# Side-chain edits in a nanobody designed against a RES domain-containing protein

The target was a RES domain-containing protein from Cytophagales.

Target sequence: MKVYRILKEPYWHDPLSVIGAEIAGGRWNPPGIGILYTSTSPALALLETMVHFPRVSYDQLPRLRLFTLDIPDGEVRWIHPDFLPADWAHPTALPITQQVLMEWLQHPVDFGLGLPSAVMDLSYNILLHPRHPLYQTITIVGEQNIALDKRLWTSS

Starting nanobody, numbered sequentially rather than by an antibody scheme: EVQLVESGGGLVQPGGSLRLSCAASGRINSIDTMGWFRQAPGQEREFVALIFIGGSFTDYSDSAKGRFTISRDNAKNTVYLQMNSLKPEDTGVYFCAAQLSDDPNRLYWGQGTQVTVSS

Here is the predicted structure of the unmutated complex.
């Protein structure tokens, strides 16, 4: 199956690196544990990237590259949002959501987890575990520079 | 298509125990996750517990932790909810739910089994 990851220019050399998530943490992992964050579509990957953009003018936005990854079919386990705490998408829930997957983060029986996007309803991101044996089977099957449409970014 | 049939509900005294069962049939090889929800009269349906069918990951609501245990029997395609130290607040209809790998935005539901905790 295809999954998508957008990276800013300094990170294009290693699109499968989990170091950023390990240092800073993410919604689903605390600092100290590296996980690869991907999206089920390019549009979702863009939205997930945009919510972390600096408050700068369009011309000062970071340059972006879209990576298309191929992963084995049937190796992603999905979690419906109804299985999550009621306020999981709220920014103040990060301490809770960073701990909810701790058993999998420490002992990855499954290769990947499909988790709801906090940015776009009915859409899923896919977390891939770097210590799972199948991580070495990920292939980069596409790589392209992308530009954000100017209408999507207004600075005031 | 997946069909889920719950059983094991009933009337029990406070402090008692019940074991709920959820038998799955149909496209069982596509099931990623199963779980239990409950609905008290006049309340919204609430999460109780989940289990990954292919792995050992489980999770519980705060009200269920320490009292309830979700488990599975792969040979019978059945998921269980062992409920201990039951309280009147646990009264409600308990629903089994399943999520399939090919439609992650849809939950499949059983018809529910009634649990009543009263003296």
């Amino acid at each position: 199956m295809k999954v998508y990851r957008i990276l800013k220019e300094p990170y294009w050399h290693d699109p499968l690196s989990v170091i950023g998530a390990e240092i800073a943490g993410g919604r689903w992992n605390p600092p100290g544990i590296g996980i690869l964050y991907t999206s089920t579509s390019p549009a979702l990957a863009l939205l997930e990237t945009m919510v972390h953009f600096p408050r700068v003018s369009y011309d000062q936005l970071p340059r972006l590259r879209l990576f298309t990854l191929d992963i084995p079919d049937g190796e992603v386990r999905w979690i419906h949002p109804d299985f999550l705490p009621a306020d999981w998408a709220h920014p103040t829930a990060l301490p809770i959501t960073q701990q909810v997957l701790m058993e999998w983060l420490q002992h990855p029986v499954d290769f990947g987890l499909g988790l709801p996007s906090a940015v776009m309803d009915l859409s899923y991101n896919i977390l891939l575990h770097p210590r799972h044996p199948l991580y070495q089977t990920i292939t980069i099957v596409g790589e392209q520079n992308i530009a954000l449409d100017k209408r999507l970014w207004t600075s005031s | 298509e997946v069909q889920l049939v719950e059983s094991g509900g009933g009337l029990v005294q406070p402090g008692g125990s019940l074991r709920l069962s959820c038998a799955a049939s149909g496209r069982i090889n596509s099931i990623d996750t199963m779980g239990w929800f409950r609905q008290a009269p006049g309340q919204e349906r609430e999460f109780v517990a989940l289990i990954f069918i292919g792995g050992s990951f489980t999770d519980y609501s705060d009200s269920a932790k320490g009292r309830f245990t979700i488990s599975r029997d792969n040979a019978k395609n059945t998921v269980y909810l062992q409920m201990n130290s039951l309280k009147p607040e646990d009264t409600g209809v308990y629903f089994c739910a399943a999520q399939l790998s090919d439609d992650p935005n849809r939950l499949y539901w059983g018809q529910g089994t009634q649990v009543t905790v009263s003296s």

All structures and binding outcomes described here were computed, and none was measured.

Trial 1. F52R, placed in the starting design, shifted predicted binding sharply for the worse. In the binder's CDR2, F52 had packed against target residues R77, I79 and L113, whereas the arginine variant could not be positioned reliably. A positive charge was probably ill suited to a site made of two aliphatic side chains and another arginine. The starting design remained the current lead.

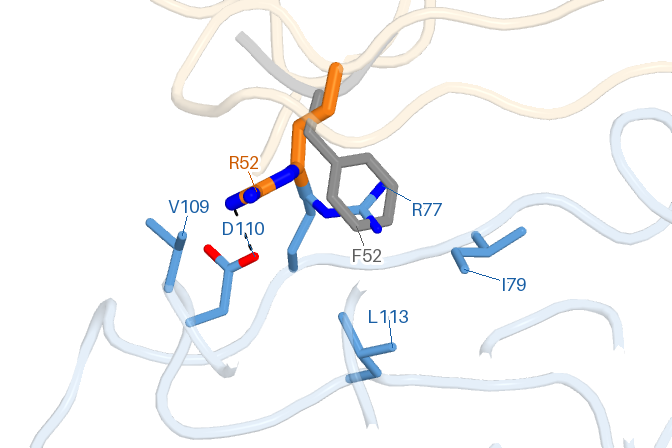
F52R is shown with target residues R77, I79, V109, D110 and L113, with the old side chain in gray, the new one in orange and the target's residues in blue. Here and below, any dashes link polar atoms that lie close in one sampled model; the description keeps to bonds found in a majority of the models.

Trial 2. For L107I, the result was that predicted binding deteriorated. The binder's L107, in CDR3, had rested against the target's H80, D82 and F83, and the variant yielded no dependable model of the complex. Isoleucine is as large and about as hydrophobic as leucine but branches nearer the backbone, so shape was the likely difficulty. Leucine stayed.

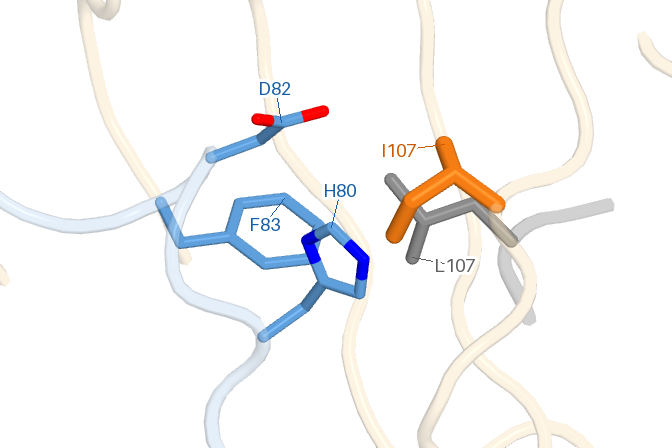
L107I is shown with target residues H80, D82 and F83.

Trial 3. All told, the D32E variant was predicted to bind more weakly. In CDR1, the binder's D32 had packed against the target's R77, formed a salt bridge with it and hydrogen-bonded to the backbone of W78. The glutamate variant's placement was uncertain. Since the charge was unchanged, the extra methylene may have made the side chain too long for this spot beside the target strand. The edit was dropped.

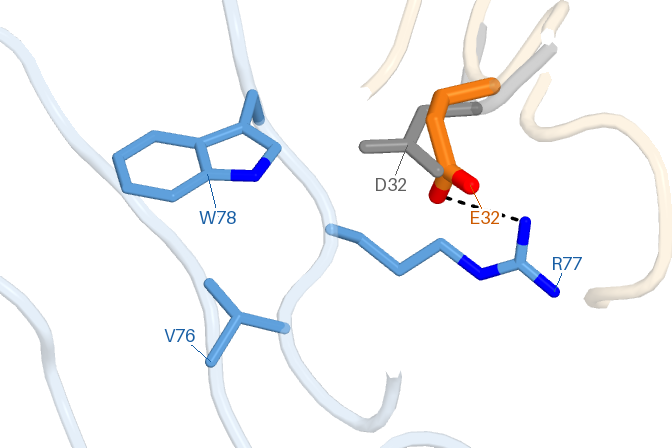
D32E is shown with target residues V76, R77 and W78.

Trial 4. The F52Y variant's predicted engagement with the target faded severely. Tyrosine kept the ring that had lain against the target's R77, I79 and L113, yet no trustworthy binding arrangement emerged. The added hydroxyl may have been crowded, or buried without a partner. Taken with F52R, this suggested that the site disfavored a polar tip, and phenylalanine was retained.

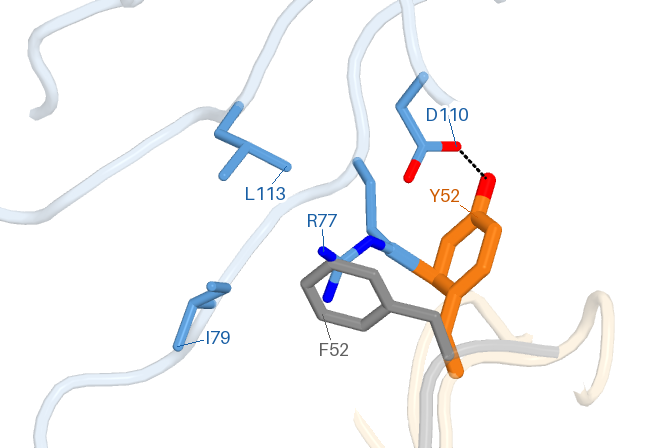
F52Y is shown with target residues R77, I79, D110 and L113.

Trial 5. With D32S+T33V, the complex was expected to form more readily. At binder position 32, the salt bridge and other aspartate contacts gave way to a hydrogen bond from the serine's backbone to the target's R77. Next door, T33 had bonded to the target's W78 backbone and packed on F83; valine lost the bond but packed on both R77 and F83. The backbone of binder I53 also gained a hydrogen bond to R77. Nonpolar packing and backbone bonds apparently outweighed the lost salt bridge, though neither edit could be credited alone. The double variant became the current lead.

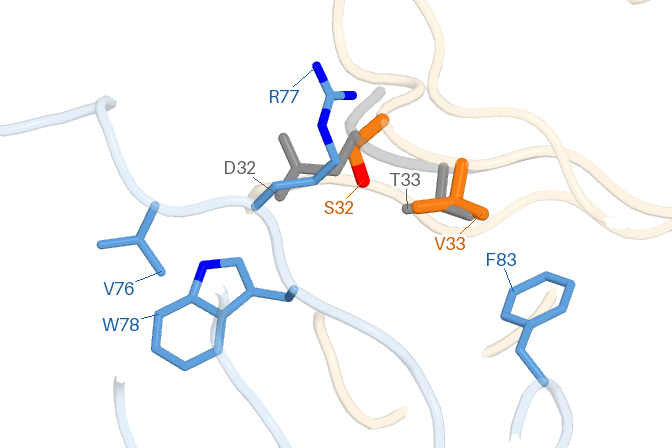
D32S+T33V is shown with target residues V76, R77, W78 and F83.

Trial 6. A97Y, introduced into the current lead, moved predicted binding far in the unfavorable direction. The binder's A97, at the base of CDR3, had only grazed the target's F83, and the tyrosine variant had no well-defined placement. Other binder side chains already surrounded F83, so there was probably no room for a large ring. Alanine was kept.

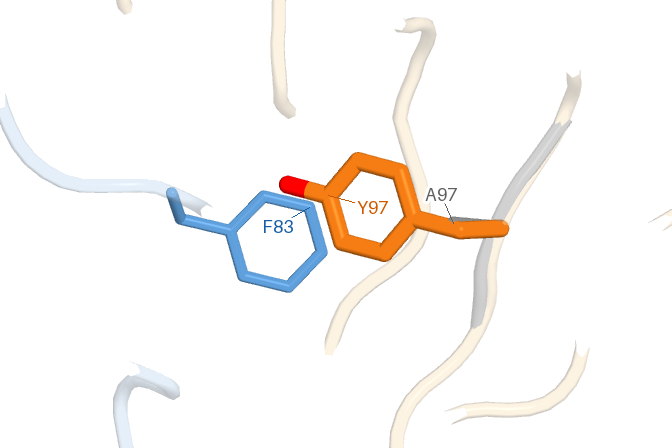
A97Y is shown with target residue F83, with the variant laid onto the earlier design's pose.

Trial 7. The upshot of I31L was that predicted binding improved. Neither isoleucine nor leucine at this CDR1 position of the binder touched the target consistently, so the contacts did not explain the gain. An indirect effect on the loop carrying S32 and V33 was possible. I31L joined the current lead.

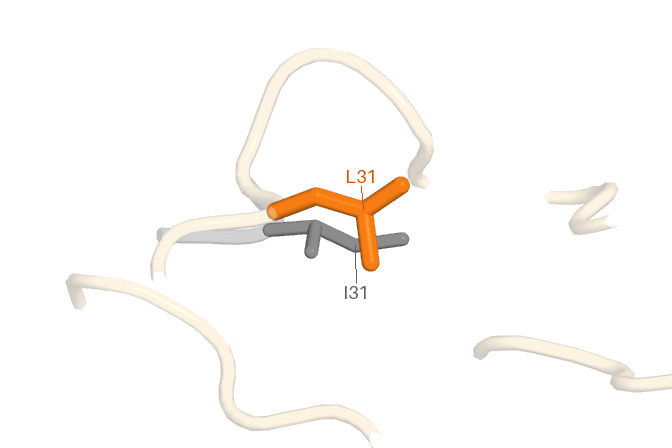
I31L is shown with no target residue close enough to be drawn.

Trial 8. Overall, the R106K variant was predicted to bind about as well as the current lead. Both side chains, in the binder's CDR3, merely brushed the target's H80. Exchanging one long, positive residue for another at the margin of the interface evidently changed little. The edit was not carried forward.

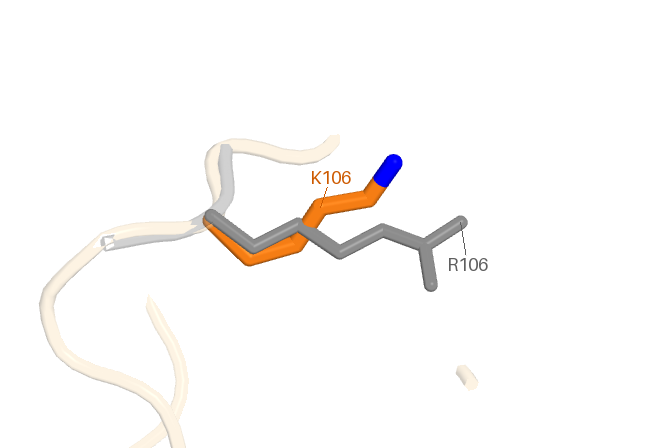
R106K is shown with no target residue near enough to appear.

Trial 9. In the S32G+G54S variant, modelled engagement with the target fell steeply. Binder position 32 kept its backbone hydrogen bond to the target's R77. In CDR2, G54 had lightly touched R77, and serine added only a glancing contact with the target's D110. The binder's Q99 gained packing on target W78 and the backbone of S101 bonded to that residue, but the I53 backbone lost its bond to R77. Adding a glycine may have loosened CDR1, or removing one may have strained CDR2 beside I53. The two effects could not be separated, and both edits were discarded.

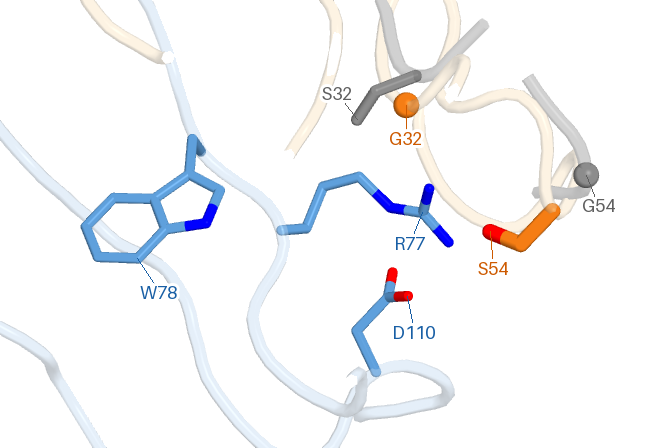
S32G+G54S is shown with target residues R77, W78 and D110.

Trial 10. Once the binder carried Q99N, the complex was predicted to form more readily. In CDR3, Q99 had packed on the target's I79 and H80 and hydrogen-bonded to the H80 backbone. Asparagine gave up the I79 contact but still packed on H80, and it bonded to the backbone of both W78 and H80. Elsewhere in the binder, S32 bonded to the W78 backbone, V33 reached I79, and the backbone of S101 bonded to W78. The shorter amide seemed to fit the edge of the target strand better and to let its neighbors settle closer. This variant became the current lead.

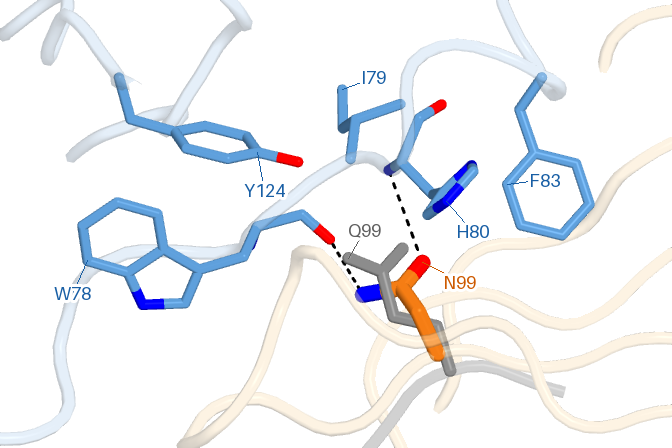
Q99N is shown with target residues W78, I79, H80, F83 and Y124.

Trial 11. V33T+R106K, made in the current lead, shifted predicted binding unfavorably. The binder's V33 had packed on target R77, I79 and F83; threonine kept only F83 and regained its bond to the W78 backbone. K106 lacked even the faint H80 contact of arginine. Binder S32 gained packing on W78 but lost its backbone bond to R77, while N99 lost both its bond and its packing with H80. Because R106K alone had been neutral in an earlier lead, V33T was the likelier cause, suggesting that a methyl served better here than a hydroxyl. Neither edit was kept.

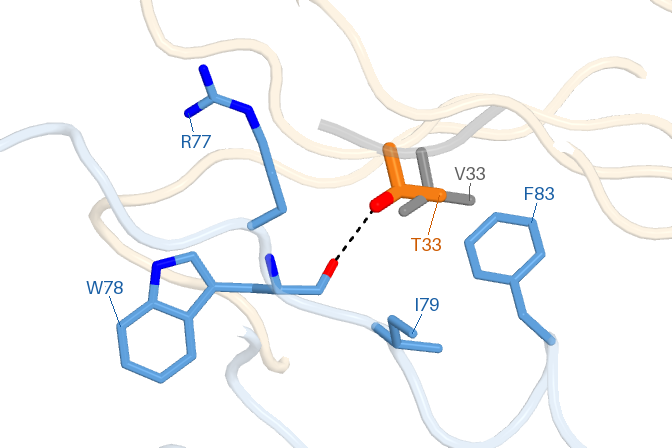
The V33T edit is shown with target residues R77, W78, I79 and F83.

Trial 12. The verdict on F52L+N99D was that predicted binding deteriorated greatly. The variant could not be placed with confidence, leaving no evidence of what replaced binder F52's packing on target R77, I79 and L113, or N99's bonds to the W78 and H80 backbone. Leucine offers less surface than phenylalanine, and aspartate, unlike asparagine, cannot donate a side-chain hydrogen bond to a backbone carbonyl. Either change could have been responsible, and the current lead stood.

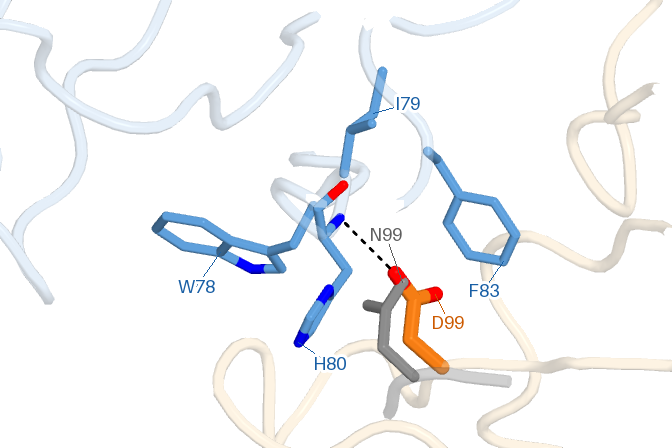
The N99D edit is shown with target residues W78, I79, H80 and F83.

Trial 13. On balance, the S101N variant was predicted to bind more strongly. In the binder's CDR3, S101 had bonded to the target's W78 through its own backbone. Asparagine instead used its side chain to bond to the W78 backbone, and it also packed against that residue. Binder V33 lost its packing on R77, and framework residue F47 lost its packing on F83, but the closer fit at W78 apparently more than compensated. The edit was adopted into the current lead.

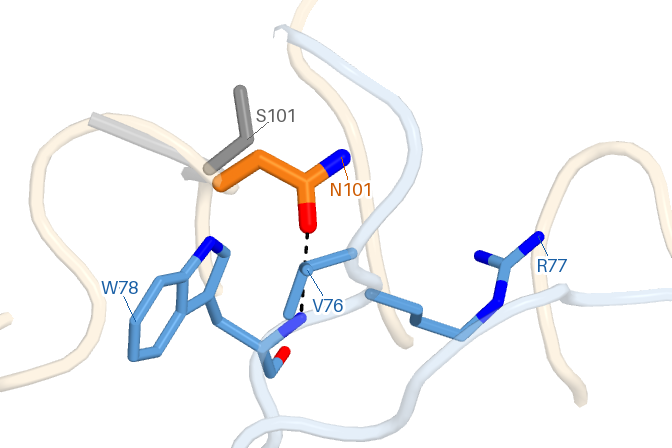
S101N is shown with target residues V76, R77 and W78.

Trial 14. The N105V variant's computed engagement with the target dropped markedly. The binder's N105, in CDR3, had hydrogen-bonded to target Y124 and to the L122 backbone, packed on both residues, and bonded to H80 through its own backbone. Valine preserved only the bond to H80, which required no particular side chain. Although binder V33 regained contact with R77, this was evidently a poor exchange for the amide's network. Asparagine was retained.

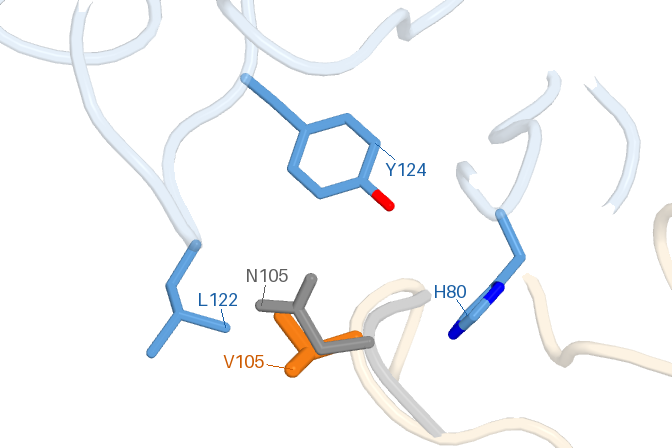
N105V is shown with target residues H80, L122 and Y124.

Trial 15. With P104T, the complex was expected to form less readily. In CDR3, the binder's P104 had packed on target W78 and Y124, with its backbone hydrogen-bonded to Y124, whereas threonine made no lasting contact. Binder D103 moved against those two aromatic residues and N99 gained packing on F83, without making up the loss. Proline probably both supplied a nonpolar surface and held the loop in shape. The edit was set aside.

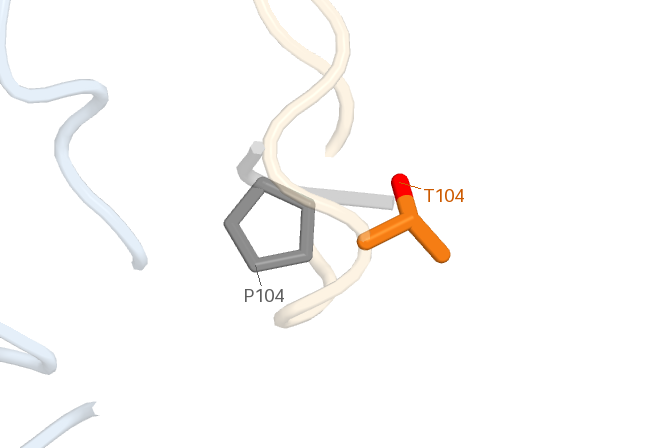
P104T is shown with the old binder laid onto the new pose and no target residue close enough to be drawn.

The best design was the lead from trial 13, carrying I31L+D32S+T33V+Q99N+S101N. It was predicted to bind far better than the starting nanobody, and its interface was modelled with confidence.

Final sequence: EVQLVESGGGLVQPGGSLRLSCAASGRINSLSVMGWFRQAPGQEREFVALIFIGGSFTDYSDSAKGRFTISRDNAKNTVYLQMNSLKPEDTGVYFCAANLNDDPNRLYWGQGTQVTVSS

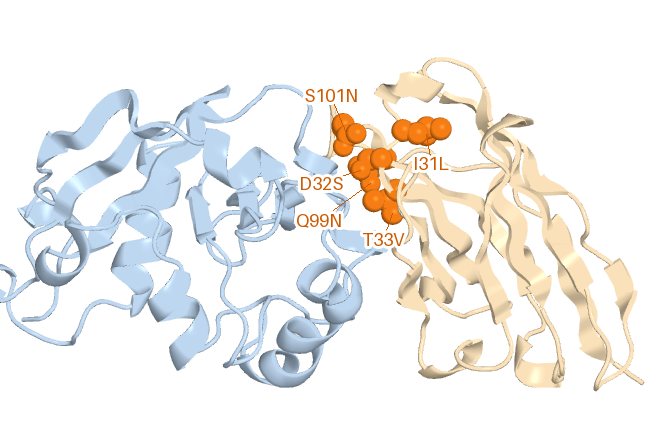
The whole final complex is shown with the target in pale blue, the binder in pale orange and the side chains that differ from the start as orange spheres.

The predictions favored a binder that met the target's R77–H80 stretch with short, neutral hydrogen-bonding side chains. Binder S32, N99 and N101 all bonded to the W78 backbone, N99 also reached that of H80, and the backbones of S32 and I53 bonded to R77. A salt bridge to R77 was dispensable. Further along CDR3, the predictions favored proline at 104 against target W78 and Y124, and asparagine at 105 for L122 and Y124.

Around these bonds, they favored closely fitted nonpolar groups: phenylalanine at binder position 52 against target R77, I79 and L113, and V33, a small A97 and L107 around target F83. Binder F37 and L50 also packed on F83, and F57 on target L101 and E103, although these were never varied. Leucine was preferred at binder position 31 for reasons the contacts did not reveal.

The changes to avoid, by these predictions, were a charged or hydroxyl-bearing replacement for F52, glutamate at 32, a bulky ring at 97, isoleucine at 107, and loss of the proline at 104 or the amide at 105. Threonine at 33, S32G+G54S and F52L+N99D were also disfavored, though only on evidence from paired edits.